# A nanobody on archaeal Gar1, one change at a time

The starting design is a nanobody of 115 residues, set against Gar1, a protein of the H/ACA RNA-protein complex, from Sulfolobaceae. Everything here, from the structures to the effects on binding, is inferred by computation; none of it has been observed in an experiment.

Target sequence, Gar1: MTRSRLIELGTYEKKTLKNKYLIKANKNDYVHLNPIGKIIIDEQGKRVAKVIDVIGNINEPYILAYPLTEDEPKTKLYLEITNRESKKRRNRR

Starting binder sequence: QVQLQESGGGLVQAGGSLRLSCAASGSVTNILSRTWYRQAPGKQREWVATMFSSGSTNYASSVEGRFTLSRDNAKNTVYLQMNSLKPEDTAVYYCNLIKNLELYWGQGTQVTVSS

Folding the sequences together gives this model.
């Protein structure tokens, strides 16, 4: 809750006919992080979209996302990887 | 690793002023941005204002002209000067910091503006 890791995604490209954001994504390993349902933030830490799907080819991937803001994103975008649980020390017996 | 601590919140009459502080401790190199958000009871978190590492600032339209960001780099602290406060500004104010592809949040400070 007090820290999350960011993966650089890419930049906003356009809004689709069904009012979703299409984001041109960098080629990288974020697919292995199971991005569907995760939050996209901008350089201000603003939650701007939620991932619906990863589409396109391996060399030109795109992220389809549900908008969380009225204004289209203007900065580089990042996938937020939340720490669901910080490591807790558990003494159980 | 970075810890953020907000301070300066409190109770103030409408039309009054408060200055919030967000102090960062730990490793504070390669900062991209430092941002204030607020959340009123029963509402979603609202972006308030951002200062980028360059010193460039952006403000939400609801606070522009009334709130001002500043910083003290020697103390690794960002300030939010809040003037002409309205009851609608009542919220818990959080700061965040983005550096090295990590997003850090503070614990929040309560601001209450009475009529």

In the modelled complex, the binder meets two parts of the target. Its CDR3 runs alongside the target strand T2 to L6, with backbone hydrogen bonds from binder L101 to target L6, L103 to S4 and W105 to T2. The side chains of L101 and L103 rest against L6, L101 also touches Y78, and Y104 lies against R3. The other part is the target loop E43 to K46. There the side chains of binder S33, T35 and Y37 hydrogen-bond to the loop's backbone, N58 bonds to Q44, and L32, W47, T50 and F52 add packing. This design is the first baseline.

1. What happens when K99, in the binder's CDR3, becomes arginine? K99R scores above the baseline and becomes the new one. Neither the old lysine nor the new arginine makes a steady contact with the target, and both carry a positive charge. The contacts therefore don't explain the predicted gain.

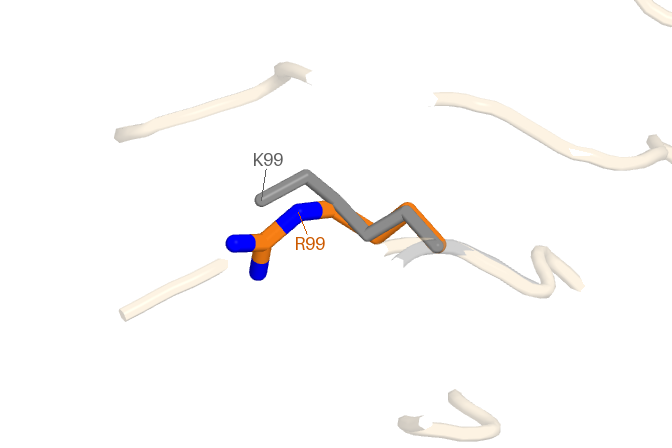
Close-up of K99R, with the old side chain in gray and the new one in orange; target residues are blue in these views, but none is close enough to be drawn here. These views use one predicted model apiece and draw its polar contacts as dashes; some don't hold up in repeat predictions, and the text doesn't count them.

2. F52 sits in CDR2, its ring against target E43 and Q44. Can a polar glutamine take its place? F52Q scores below the baseline, which stays as it was. Q52 makes no steady contact with the target, and nearby N58 loses its hydrogen bond to Q44. The likely reason is that glutamine lacks the broad, nonpolar surface that phenylalanine lays over this loop.

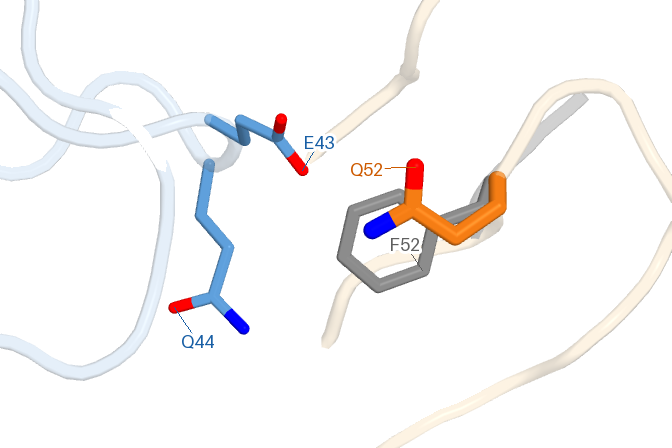
Close-up of F52Q with target residues E43 and Q44.

3. L103 lies in the middle of the CDR3 strand, over target L6. Does it matter if the side chain is slightly shorter, as in L103V? The variant scores far below the baseline, so L103 stays. V103 still pairs with the backbone of S4 and still touches L6, but binder I98 loses its packing on L6 and Q3 loses its packing on M1. Valine's smaller side chain probably fills this spot less well.

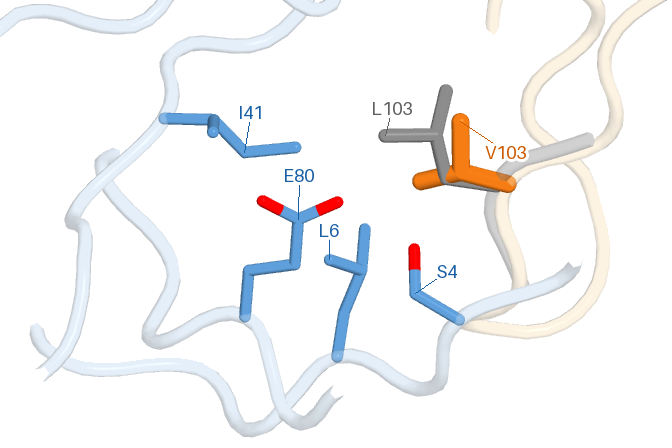
Close-up of L103V with target residues S4, L6, I41 and E80.

4. Two neighbors in CDR3 now change together: L101V trims a side chain that packs on L6 and Y78, and E102L swaps a negative charge near R3, S4 and L6 for a nonpolar group. How does the pair fare? It scores far below the baseline, which is kept. The model no longer places either residue reliably, so there are no new contacts to read. The loss can't be assigned to one change or the other from this trial.

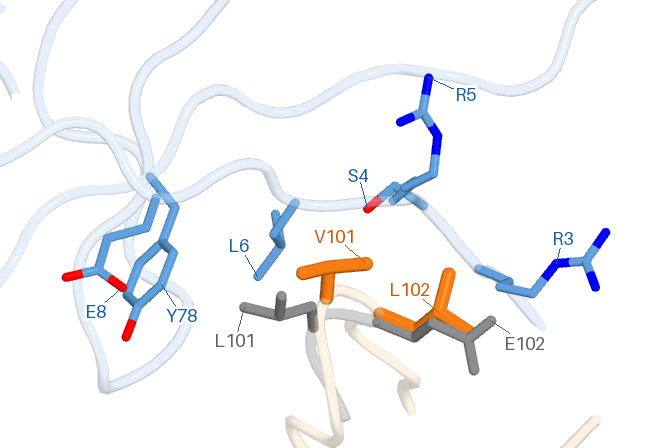
Close-up of L101V and E102L with target residues R3, S4, R5, L6, E8 and Y78.

5. What if L101 changes alone, to the small, polar serine? L101S scores below the baseline, and the leucine remains. S101 keeps the backbone pairing with L6 but gives up the packing on L6 and Y78. W105 gains some packing on T2, which doesn't make up the difference. Serine is probably too small and too polar to cover these two target residues.

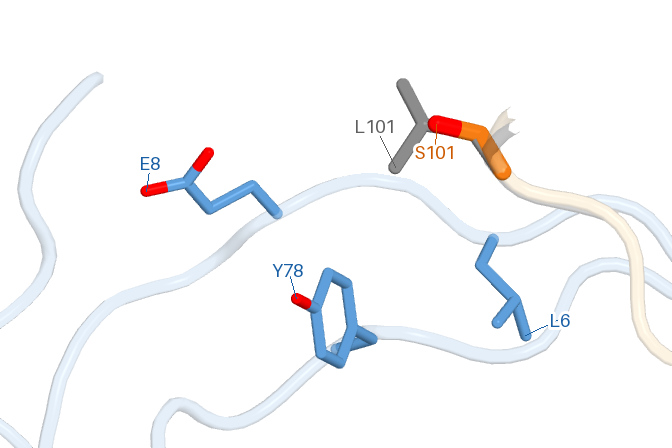
Close-up of L101S with target residues L6, E8 and Y78.

6. Would a large side chain do better at the same position, as in L101Y? This too scores below the baseline, which doesn't change. Y101 keeps the backbone pairing with L6 and the packing on Y78, and even gains a hydrogen bond to target E8. But its packing on L6 is gone, as is Q3's on M1. The new polar contact seems not to repay the lost nonpolar ones.

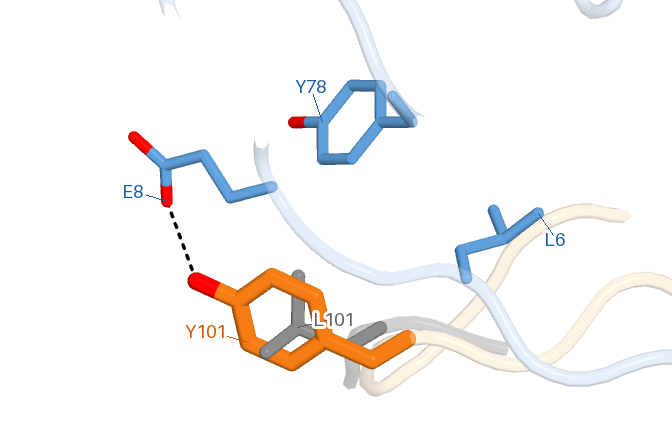
Close-up of L101Y with target residues L6, E8 and Y78.

7. E102 touches the target only lightly, near R3, S4 and L6. Can its side chain simply be removed, as in E102G? The variant scores far below the baseline, and E102 stays. The model finds no dependable position for G102, so its contacts can't be compared. One plausible reason is the loss of a negative charge facing a target strand that carries the positive R3.

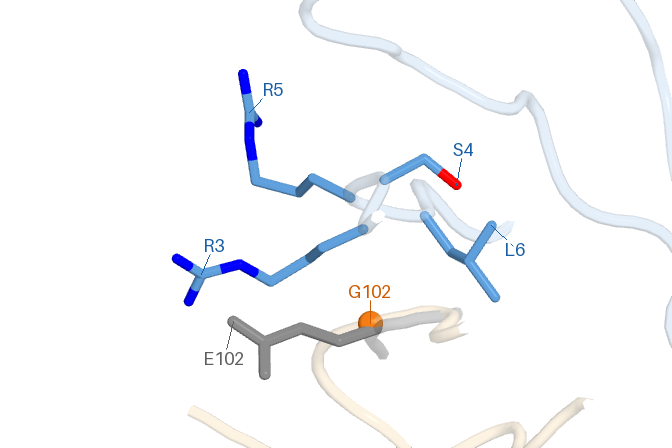
Close-up of E102G, laid onto the earlier design's pose, with target residues R3, S4, R5 and L6.

8. Back in CDR2, F52 could become leucine, which is nonpolar like phenylalanine but has no ring. Is that enough? F52L scores below the baseline, so the phenylalanine is kept. L52 still packs on Q44 but no longer on E43. S33 gains packing on Q44 and Y37 a hydrogen bond to the backbone of R47, while N58 loses its bond to Q44 and L101 its packing on L6. Leucine probably covers less of the loop than the flat ring does.

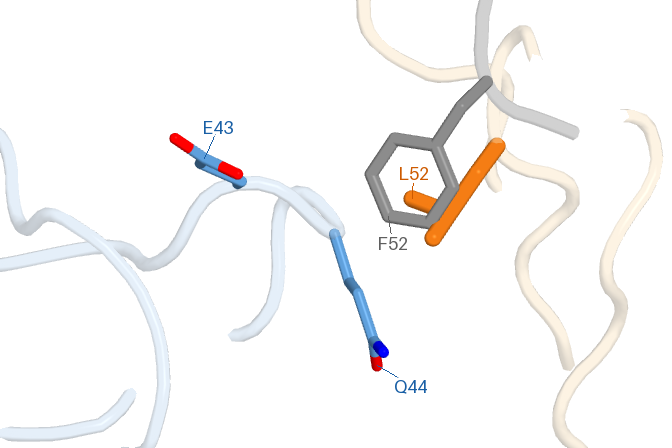
Close-up of F52L with target residues E43 and Q44.

9. This trial pairs a change in CDR1, L32Y, with one in CDR2, S53A. L32 packs on target E43, while S53 has no steady contact. What does the pair do? It scores far below the baseline, which holds. Neither new residue gets a trustworthy placement, so the contacts can't show why, and the two changes can't be told apart. L32 is the one that had a contact to lose, but that is only a hint.

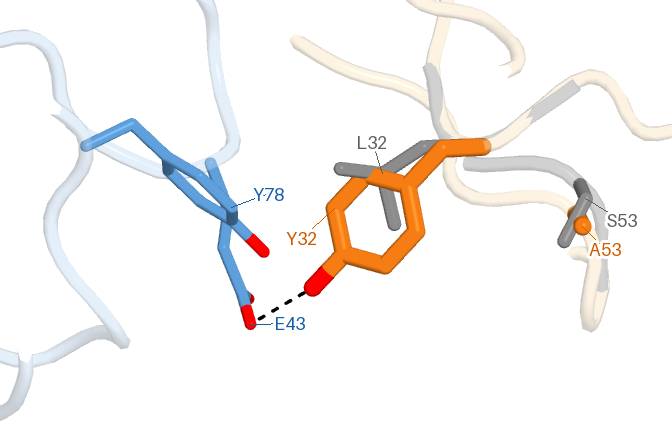
Close-up of L32Y and S53A with target residues E43 and Y78.

10. Can the two CDR3 leucines be reshaped together, with L101I branching one and L103F enlarging the other? The double variant scores far below the baseline, and both leucines stay. The starting contacts are the strand pairing with L6 and S4 and the packing on L6 and Y78; in the variant, neither residue is placed with confidence. A change of shape at two neighboring contact points may be too much for the strand, but which one does the harm is unknown.

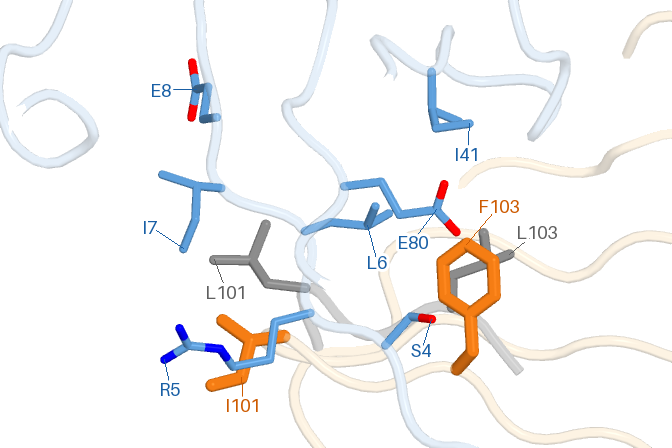
Close-up of L101I and L103F with target residues S4, R5, L6, I7, E8, I41 and E80.

11. T35, in CDR1, hydrogen-bonds through its side chain to the backbone of Q44. What if an aromatic ring replaces it, as in T35F? The variant scores far below the baseline, which is unchanged. No reliable pose emerges for F35. Phenylalanine's side chain can't form the hydrogen bond that threonine's does, and it is much bulkier, so a poor fit is the likely reason.

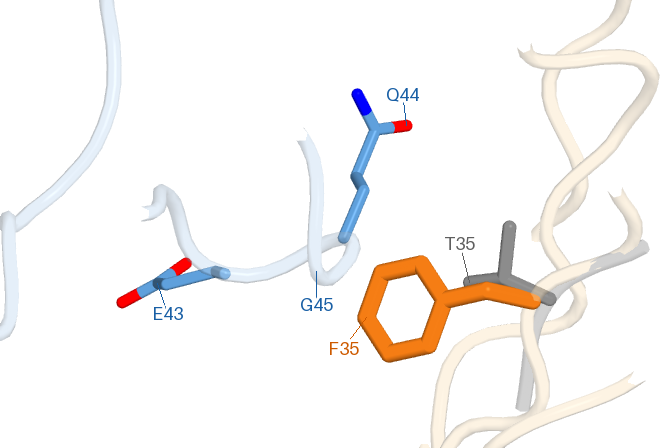
Close-up of T35F, laid onto the earlier design's pose, with target residues E43, Q44 and G45.

12. Next come N58Y in CDR2, where asparagine bonds to Q44, and L101Q in CDR3. Does the combination help? It scores far below the baseline, so neither change is carried forward. Y58 only grazes Q44 and the hydrogen bond is lost; Q101 keeps its pairing with L6 and its packing there, but not the packing on Y78. Both sites lose something, and the trial can't divide the blame.

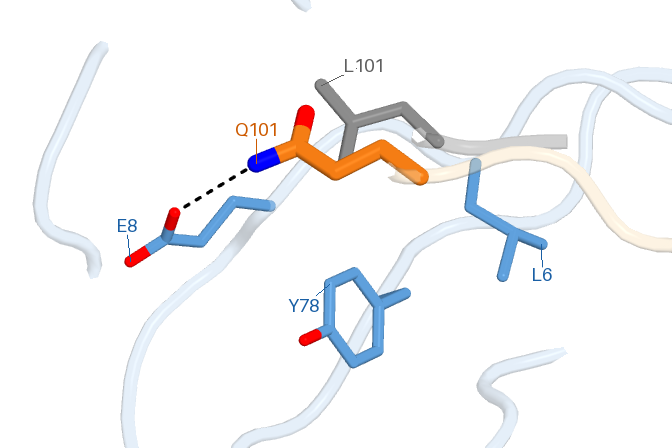
Close-up of L101Q with target residues L6, E8 and Y78.

13. If L103 is not to be shortened, can it be enlarged on its own, as in L103Y? This scores far below the baseline, and L103 remains. The model gives Y103 no clear position, so what becomes of the S4 pairing and the L6 packing is uncertain. The tyrosine is probably too large, and its hydroxyl too polar, for a place that suits leucine.

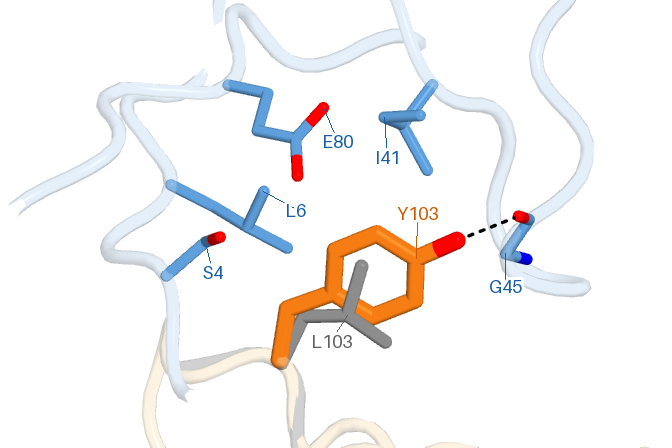
Close-up of L103Y with target residues S4, L6, I41, G45 and E80.

14. Two side chains shrink at once: T35S in CDR1 and Y104V in CDR3. What is the effect? The pair scores above the baseline and becomes the new one. S35 keeps the hydrogen bond to the backbone of Q44, and V104 still packs on R3. Q1 now packs on R3 as well, and V2 forms a hydrogen bond to R3 through its own backbone. The smaller V104 may leave room for these, though the trial doesn't separate the two changes.

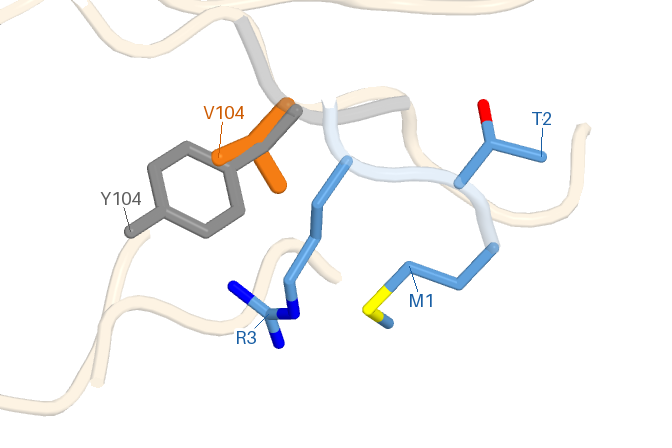
Close-up of Y104V with target residues M1, T2 and R3.

15. N96, at the start of CDR3, lies at the edge of contact with Q44 and G45. Does one more carbon in the side chain matter, as in N96Q? The variant scores above the baseline and replaces it. Q96 grazes the same two residues, and the only other shift brings binder R99 near target R3, two positive charges that should repel. The contacts offer no reason for the gain.

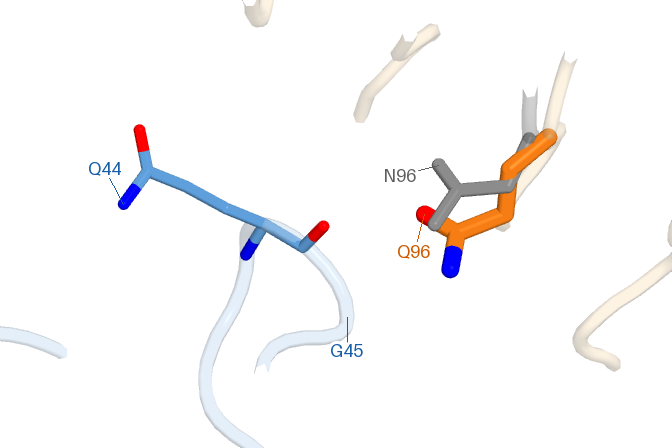
Close-up of N96Q with target residues Q44 and G45.

16. Can the same position take a ring, as in Q96H? It scores far below the baseline, and Q96 stays. H96 touches Q44 and G45 as lightly as before, Q1 gains a hydrogen bond to R3, and R99 no longer sits close to R3. On paper these shifts look harmless or even helpful, so the contacts leave the drop unexplained.

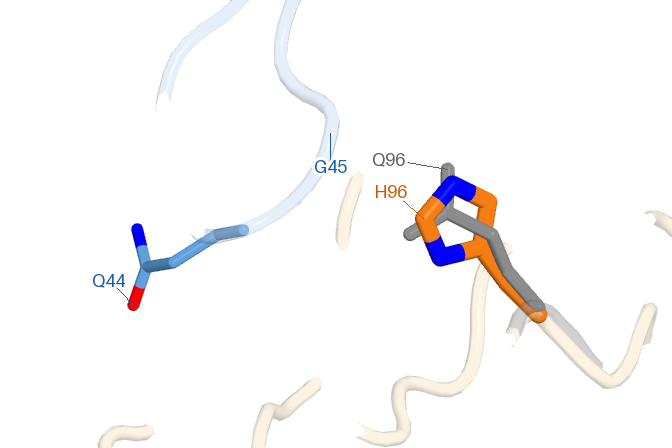
Close-up of Q96H with target residues Q44 and G45.

The overall best is therefore the baseline set by N96Q, which also carries K99R, T35S and Y104V. It scores far above the starting design, and its predicted interface is modelled with confidence.

Final binder sequence: QVQLQESGGGLVQAGGSLRLSCAASGSVTNILSRSWYRQAPGKQREWVATMFSSGSTNYASSVEGRFTLSRDNAKNTVYLQMNSLKPEDTAVYYCQLIRNLELVWGQGTQVTVSS

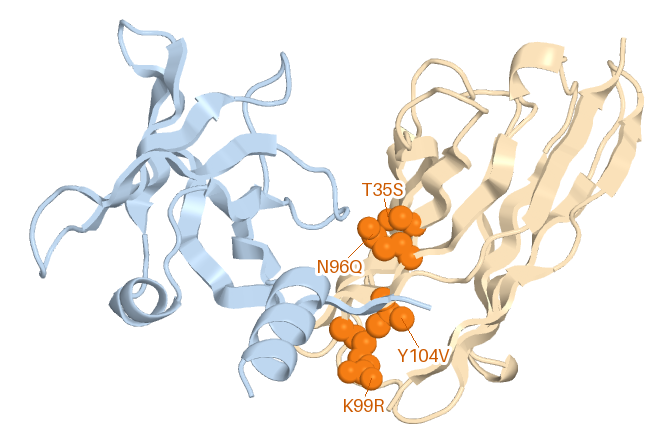
The whole final complex, with the target in pale blue, the binder in pale orange, and the side chains that differ from the start as orange spheres.

What does this target want from a binder? First, the predictions favor a strand that pairs with T2 to L6 and presents leucines to L6. At 103, valine and tyrosine each score far below leucine. At 101, serine and tyrosine each score below it; valine, isoleucine and glutamine were tried only alongside other changes. Between them, position 102 favors glutamate over glycine, and in the final model E102 forms a salt bridge with R3.

Second, the loop E43 to K46 favors a broad aromatic side chain at 52, where both glutamine and leucine score below phenylalanine, and a small hydroxyl side chain at 35, where phenylalanine fails but serine keeps the bond to Q44. Keeping L32 and N58 looks prudent, though each was changed only together with another residue.

Near R3, a small nonpolar residue at 104 is compatible with a better predicted result, but its own share is unproven. Positions 96 and 99 also matter in the predictions, for reasons the contacts don't reveal. The things to avoid are polar or misfitting side chains over L6, bulk at 35, and the loss of the negative charge at 102.